A binder for this site must reconcile two kinds of chemistry: the helical surface mixes nonpolar side chains, which favor burial, with acidic and basic ones, which are costly to bury without a partner. The target is an HTH LysR-type domain-containing protein from a Clostridiales bacterium, and the binder is a nanobody. All structures and binding effects here are computed, and none is measured.

Target sequence: MYTKVRVTLRNDDCEHEGHGFGRGIELLLAGVERHGSLNRAAKEMGMAYSKAWRIIKQAEEEFHIELLSRDGPHGSTLTEEGRVLFGRYVEMLHAAEQGALAVFDKYYKDIR

Starting nanobody: EVQLVESGGGLVQAGGSLRLSCVASGIDITNYLLAWYRQPPGNERDWVATIFIRGTYYADSVKGRFTVSRDNAKNTLYLQMNSLEPEDTATYYCWDYRYAIWGQGTLVTVSS

Predicted complex (target, then binder):
């Protein structure tokens, strides 16, 4: 038995159509850091490039920021705003996981 | 006031080792997401490694050679660099994701 947590950031002024910033975007941005390429990051996740691009653009529109900057024909890098949002998301996810684990351990630690 | 100060750079022969330090003040680094970046002469700043509570991530170009660690008692982030190559020549920066701050950098020069 184990616990698994998902966190999604949403912008308050996005009525009901946005998808937010979640695990998928976090993984894509981490991959862009490693490879300097959204295409390679998407491939690492088994995701089509066009889908990865759409996910990033939708989040950029929802949060009114740029997450990626194009570096010529081959590459992408995270913007400073993208890195900050990525880091804050990871901190939130970790805090939520720790909270869930504390309650899980209260009831189930002897079974694990 | 949050401040990051890098040190430990210098001139080293290829194949050598250096350990860089980043001393944080005004924040507790124990649970925070921190990174090392580097800027080769005449080039853009590149991601090197990120440390958080659950582990570390490394750029492909440094994996197996560089190790990030932290000493919570000294509020200090470290970068152990082994098997240095001339391509590792750069100014190395410490980065805190949440506050969007950089240190002043420390220069590493690797001679052939």
């Amino acid at each position: 038995m184990y616990t698994k947590v998902r966190v999604t950031l949403r912008n308050d002024d996005c009525e009901h159509e946005g998808h937010g910033f979640g695990r998928g975007i976090e993984l894509l941005l981490a991959g862009v850091e490693r490879h300097g390429s959204l295409n390679r990051a998407a491939k690492e996740m088994g995701m089509a490039y066009s889908k990865a691009w759409r996910i990033i653009k939708q989040a950029e529109e929802e949060f009114h920021i740029e997450l990626l900057s194009r570096d010529g024909p081959h590459g992408s890098t995270l913007t400073e705003e993208g890195r900050v949002l990525f880091g804050r998301y990871v901190e939130m996810l970790h805090a939520a996981e720790q909270g869930a684990l504390a309650v899980f351990d209260k009831y189930y630690k002897d079974i694990r | 006031e949050v401040q990051l100060v890098e040190s430990g750079g210098g001139l080293v022969q290829a194949g050598g080792s250096l350990r860089l330090s980043c001393v944080a003040s005004g924040i507790d680094i124990t649970n925070y997401l921190l990174a090392w970046y580097r800027q080769p002469p005449g080039n853009e700043r590149d991601w090197v490694a990120t440390i958080f509570i659950r582990g570390t991530y490394y750029a492909d170009s440094v994996k197996g050679r560089f190790t990030v660690s932290r000493d919570n008692a000294k509020n200090t982030l470290y970068l152990q660099m082994n098997s240095l190559e001339p391509e590792d020549t750069a100014t190395y920066y410490c980065w805190d994701y949440r506050y969007a701050i950089w240190g002043q950098g420390t220069l590493v020069t690797v001679s052939s």

Numbering runs sequentially along each chain, without an antibody scheme. Replacements are always in the binder, and each trial is made on, and compared with, the current lead, initially the starting nanobody.

The first trial, I53N/Y57R/R98Y, alters I53, which rests on target H94; Y57, which grazes target R34; and R98, which bonds to target R88 and E91. What it produces is weaker predicted binding. No reliable pose emerges, perhaps because a salt bridge is removed and an arginine brought near R34.

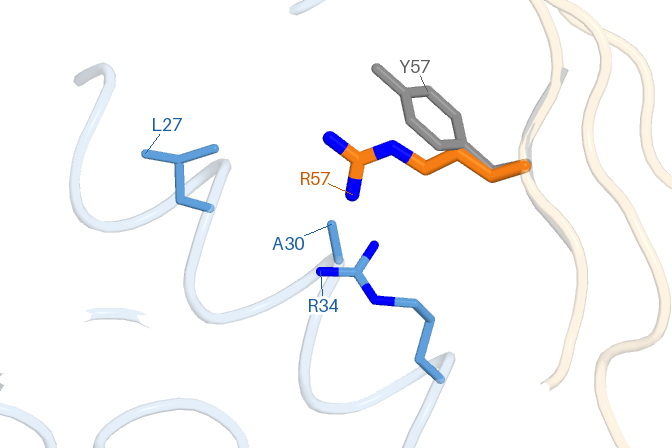
Y57R overlaid on the lead's pose near target L27, A30 and R34, with the old side chain gray, the new orange and the target blue. Dashes in these pictures mark polar contacts in a single prediction; the discussion ignores those that don't recur across predictions.

The binder is next changed by R54A/Y57H/Y97H/A100G. R54 pairs with target E97, Y97 lies against target R83, F86 and G87, and Y57 and A100 make only glancing contact. What follows for predicted binding is impairment. The pose is uncertain, and the replacements cannot be separated.

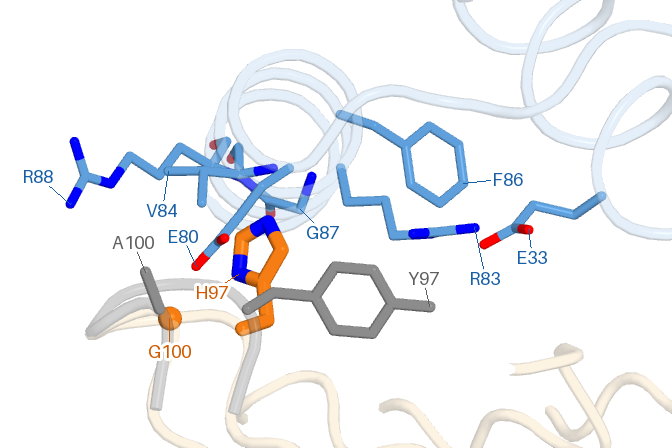
Y97H/A100G overlaid near target R83, V84, F86 and G87.

With I53D/R54T, at the CDR2 residues touching target H94 and E97, predicted affinity falls. No dependable pose is found; moving the loop's charge from positive to negative may be unfavorable near E97.

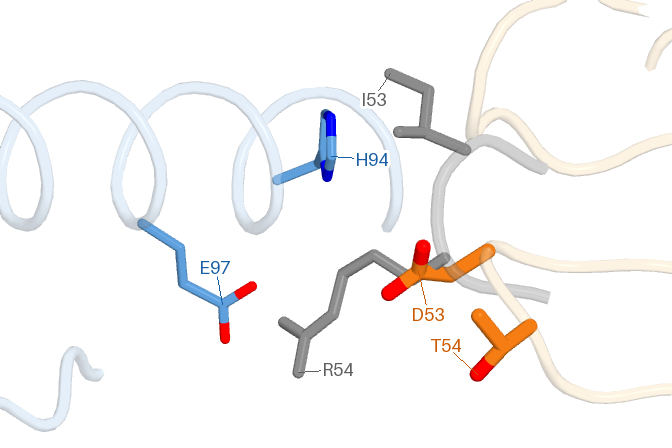
I53D/R54T beside target H94 and E97.

I53L/R54V/Y57L/A100Y revisits those residues, together with the light contacts of Y57 on target R34 and A100 on target E80 and V84. Modelled binding weakens. The pose is again doubtful, so extra nonpolar surface seems insufficient here.

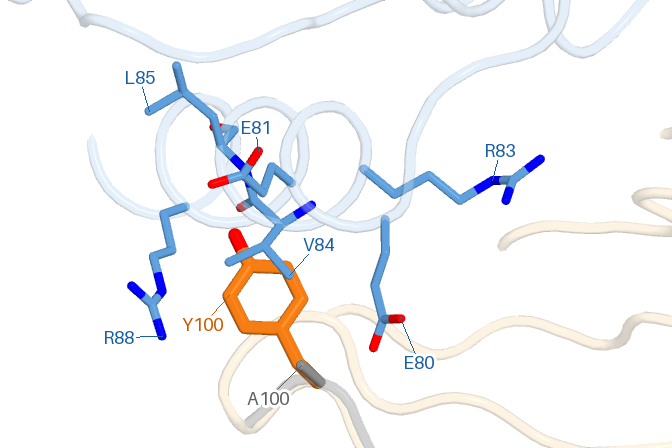
A100Y overlaid near target E80, V84 and R88.

L33I/R54K/Y57R/Y97I changes L33, which sits on target G87 and V90, along with the residues meeting target E97, R34 and F86. Predicted binding is impaired. No credible pose results; branched isoleucines may fit poorly against the helix.

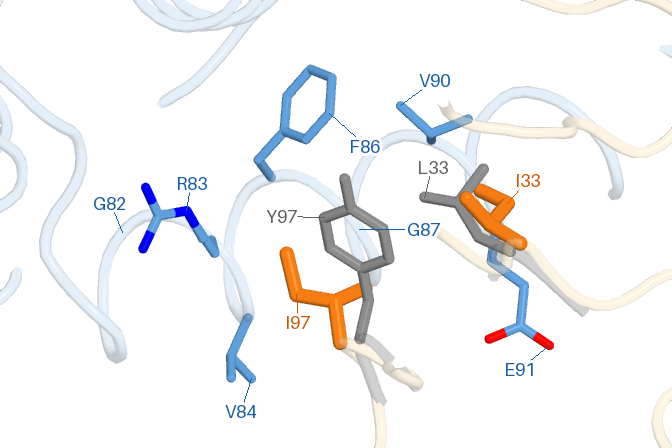
Y97I/L33I overlaid near target F86, G87 and V90.

With Y32R/Y57D, replacing tyrosines that brush target E91 and R34 respectively, predicted affinity rises sharply. D57 packs on R34 and forms a salt bridge with it, binder F52 gains contact with target F86 and V90, and R32 finds no steady partner. The new charge pair is the likeliest explanation, though it is not tested alone. This variant becomes the current lead.

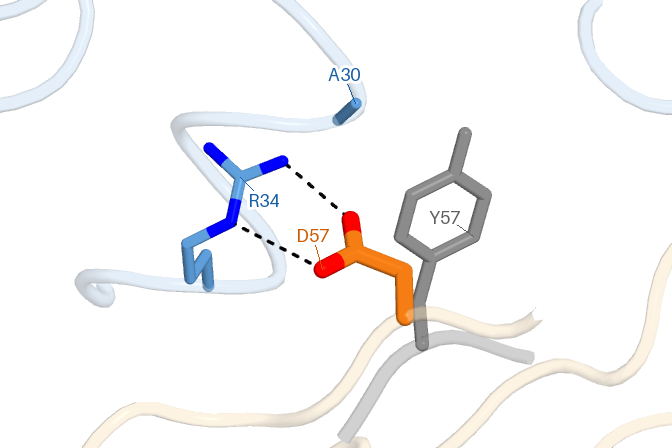
Y57D beside target A30 and R34.

L33T/Y97H alters the side chains covering target F86, G87 and V90. What it produces is much weaker predicted binding. The pose becomes unreliable, plausibly because smaller, more polar residues cover this patch poorly.

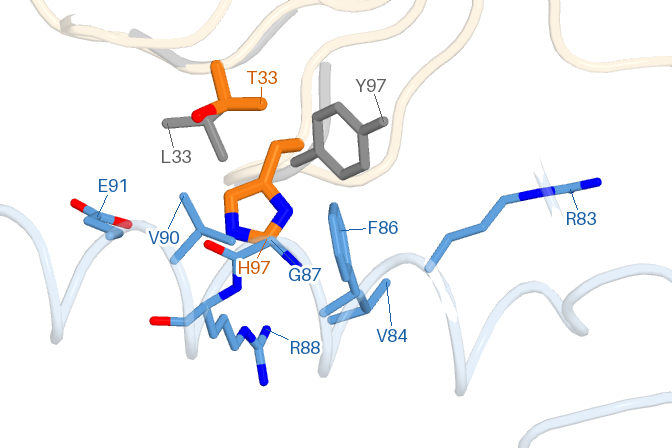
Y97H/L33T overlaid near target F86, G87 and V90.

The binder is changed by I53G/R54T, where I53 rests on target H94 and R54 now only skims target H94 and Q98. Severe impairment is predicted. Neither new residue holds a contact, and binder F52 trades target F86 for H94, suggesting that the loop settles differently.

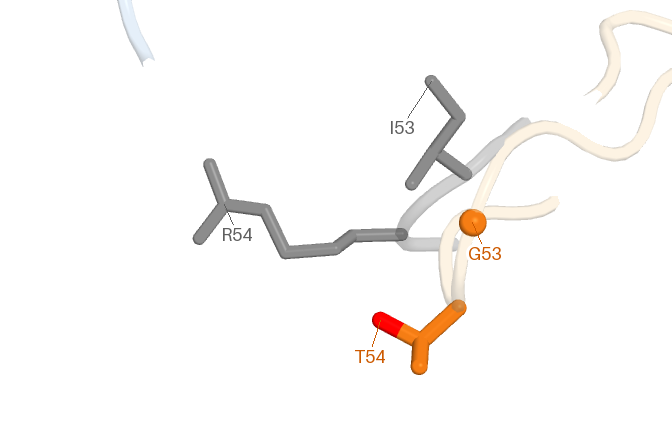
R54T/I53G, with the old binder laid onto the new pose.

With F52I/Y97V/A100V, where F52 and Y97 share target F86 and A100 grazes target V84, computed affinity falls steeply. No convincing pose remains; short branched side chains probably cannot span what the rings covered.

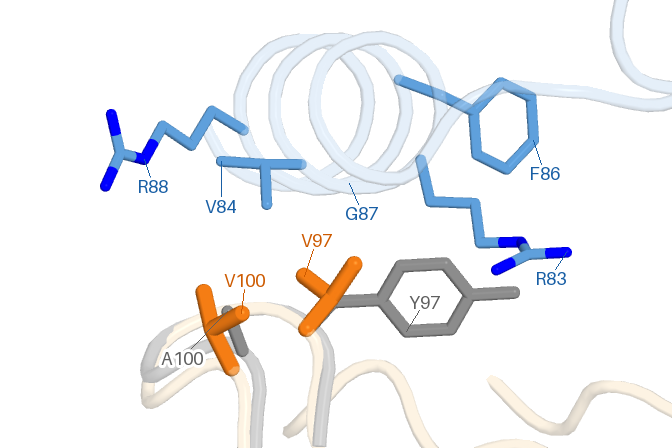
Y97V/A100V overlaid near target V84, F86 and G87.

L33E/D57W replaces the leucine on target G87 and V90 and the aspartate paired with target R34. Binding is predicted to be far weaker. The pose is unresolved, consistent with losing an ion pair while placing charge on a nonpolar patch.

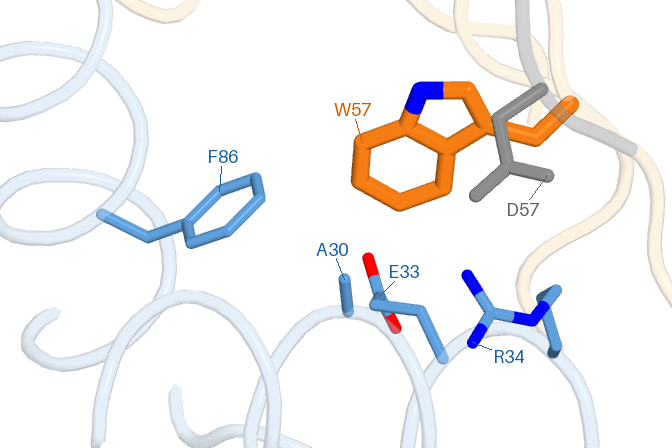
D57W near target E33, R34 and F86.

D57Y/Y58D moves the acid from the position paired with target R34 to one that hardly reaches it. What follows is a large predicted loss. No firm pose is obtained, which suggests that placement matters more than the loop's net charge.

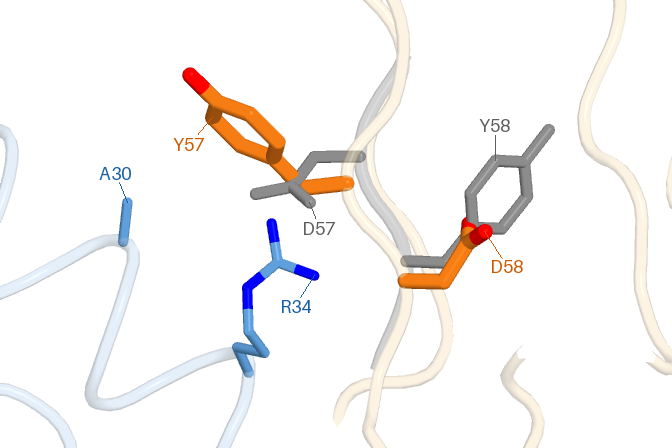
D57Y/Y58D beside target A30 and R34.

With T30K/R54T/D57H/A100G, affecting the bridge to target R34, the marginal contacts of R54 and A100, and the unengaged T30, predicted affinity drops greatly. The pose is uncertain, and the missing acid is again a plausible cause.

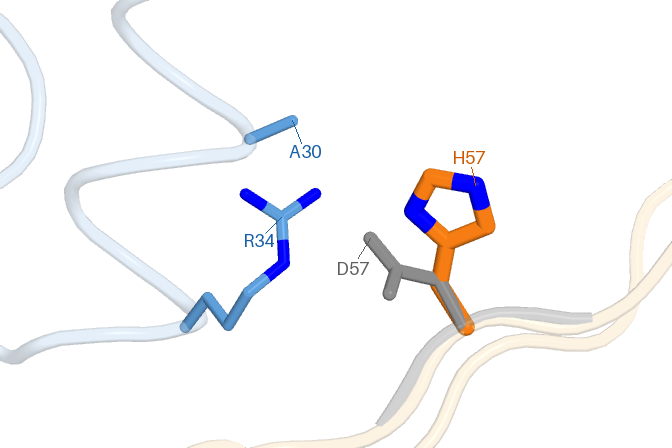
D57H overlaid near target A30 and R34.

T30K/N31D/Y99D changes residues with no steady target contact. What it produces is tighter predicted binding. The new residues also lack steady partners, so the contacts do not explain the gain. All are carried into the current lead.

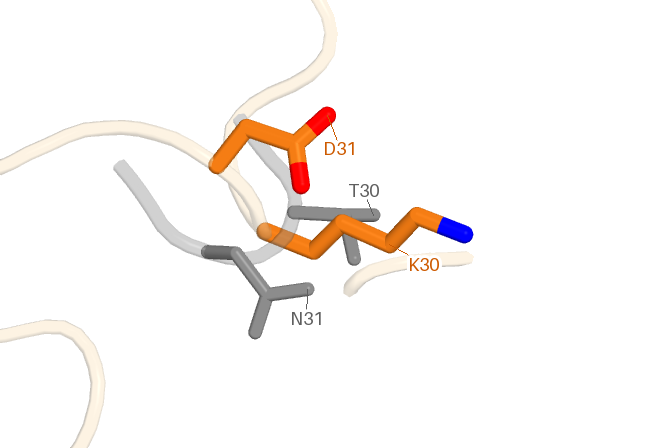
T30K/N31D, with no target residue close enough to draw.

The binder is changed by L33M/I53G/G55R/A100G. L33 touches target G87 and V90, I53 target H94 and A100, faintly, target V84; G55 has no partner. Enhancement is predicted. M33 additionally reaches target F86, while binder F52 leaves F86 for target E91 and H94. G53 and R55 hold no contacts, and packing on target R34 passes from binder D60 to D57. Flexible methionine may cover the patch better, with F52 making up for I53, but no replacement is isolated. This becomes the current lead.

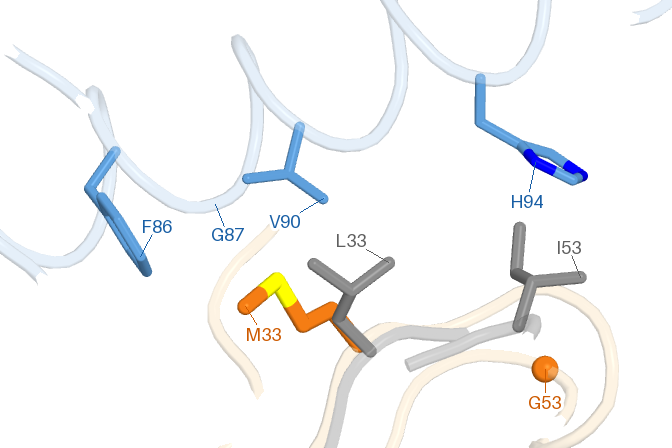
L33M/I53G beside target F86, G87, V90 and H94.

With R32L/R98Q/D99E, where R98 bridges to target E91, R32 brushes it and D99 brushes target R88, predicted affinity falls. Binder Q98 keeps the backbone hydrogen bond to R88 and the packing on E91 but loses the salt bridge, and binder D57 stops packing on target R34. Removing positive charge near E91 is a likely cost.

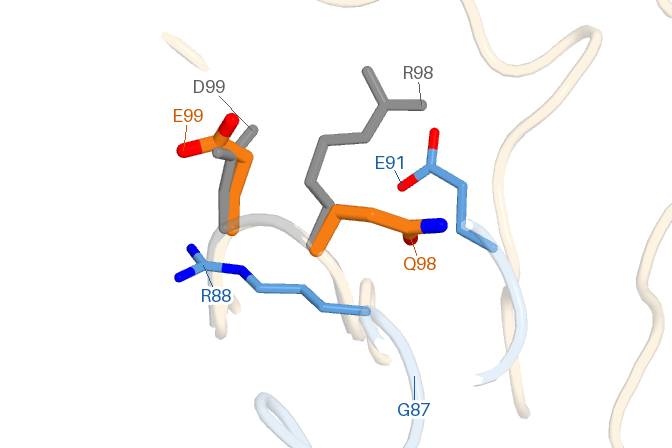
R98Q/D99E beside target G87, R88 and E91.

D28T/F52L replaces an unengaged aspartate and the ring on target V90, E91 and H94. What it produces is essentially unaltered predicted binding, and the lead is retained. L52 keeps those contacts, suggesting that aromaticity is dispensable here, although binder D57's packing on target R34 and binder D60's hydrogen bond to target H35 lapse.

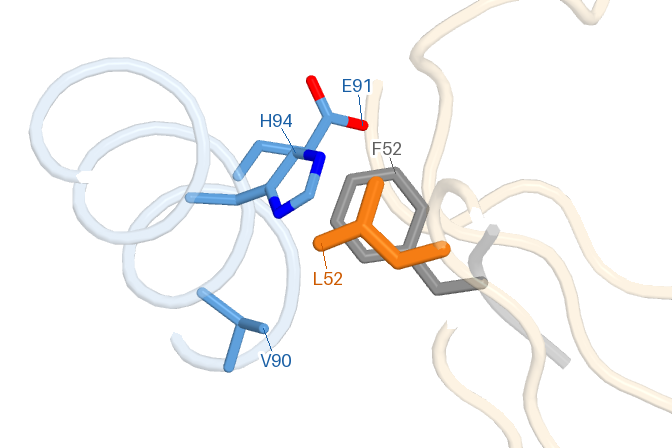
F52L beside target V90, E91 and H94.

The binder is changed by D31N/D57S/G100A, at the bridge to target R34 and the slight contacts with target E91 and V84. What follows is predicted impairment. S57 no longer engages R34, probably being too short and uncharged, and binder W102 loses its packing on target E80.

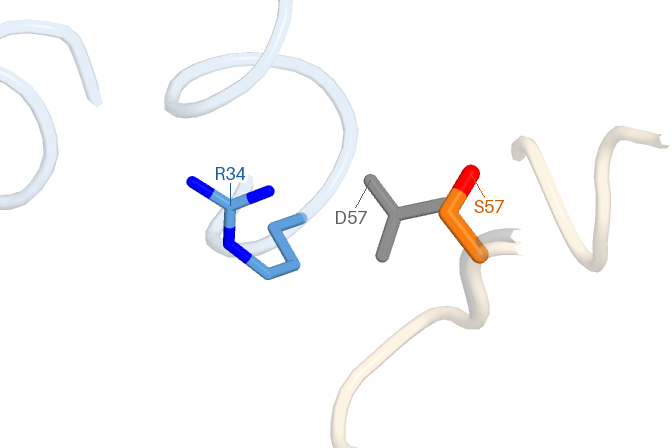
D57S beside target R34.

With R32E/M33L, where R32 skims target E91 and M33 covers target F86, G87 and V90, modelled affinity falls sharply. L33 misses F86, binder E32 has no steady contact, and binder D57 loses its packing on target R34. Reduced coverage and repulsion from E91 may both contribute.

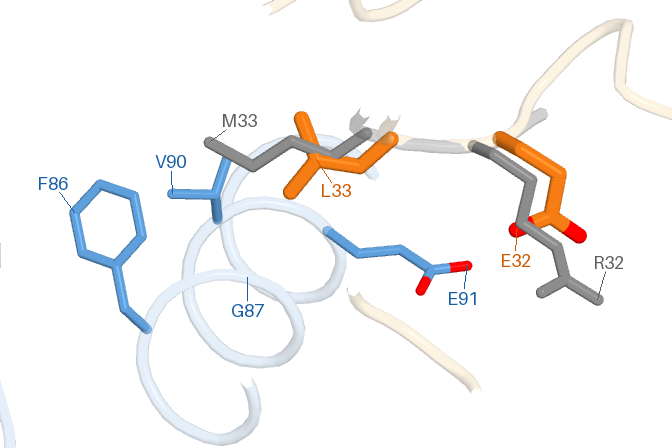
M33L/R32E beside target F86, G87, V90 and E91.

D57V/Y58F/Y97D alters the residues paired with and grazing target R34, and the ring on target R83, F86 and G87. Much weaker binding is predicted. No trustworthy pose survives, plausibly because both an ion pair and aromatic cover are removed.

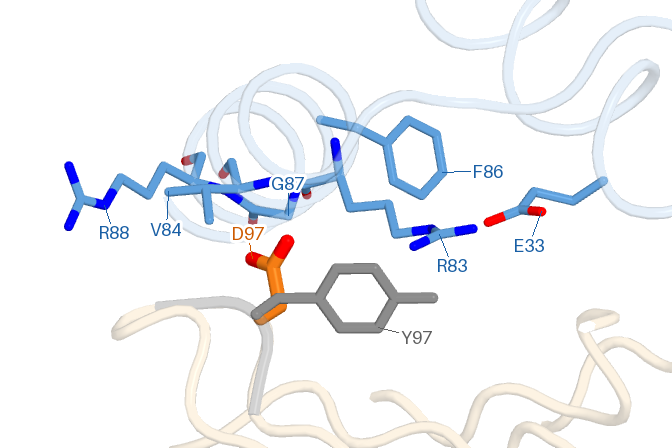
Y97D overlaid near target R83, F86 and G87.

The best design overall carries T30K/N31D/Y32R/L33M/I53G/G55R/Y57D/Y99D/A100G. It is predicted to bind far better than the start, with a confidently modelled interface.

Final nanobody: EVQLVESGGGLVQAGGSLRLSCVASGIDIKDRMLAWYRQPPGNERDWVATIFGRRTDYADSVKGRFTVSRDNAKNTLYLQMNSLEPEDTATYYCWDYRDGIWGQGTLVTVSS

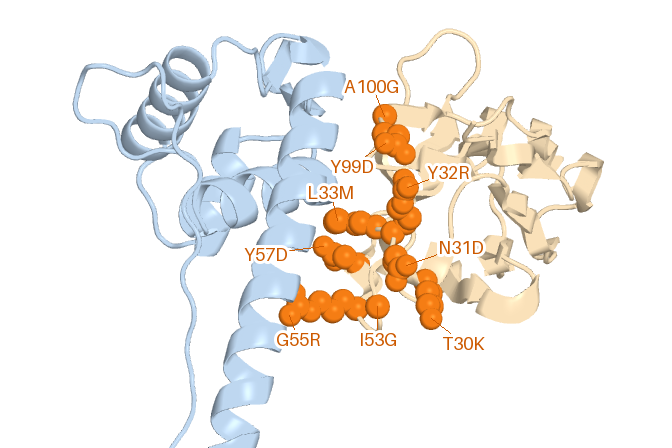
The final complex, target pale blue and binder pale orange, with changed side chains as orange spheres.

The predictions favor nonpolar cover over target F86, G87 and V90, flanked by matched charges. On the binder, this means methionine at 33, tyrosine at 97, and phenylalanine or leucine at 52, reaching target V90 and H94, together with aspartate at 57 for target R34 and arginine at 98 for target E91. Binder Y37, W47, D60, W95 and W102, never varied, complete the interface with hydrogen bonds and packing around target E33, R34, H35, E80, R83 and V84. The predictions disfavor polar or β-branched residues at binder 33, smaller residues at 97, loss of the acid at 57, and less positive charge near target E91. Because replacements always come in groups, each of these preferences remains an inference.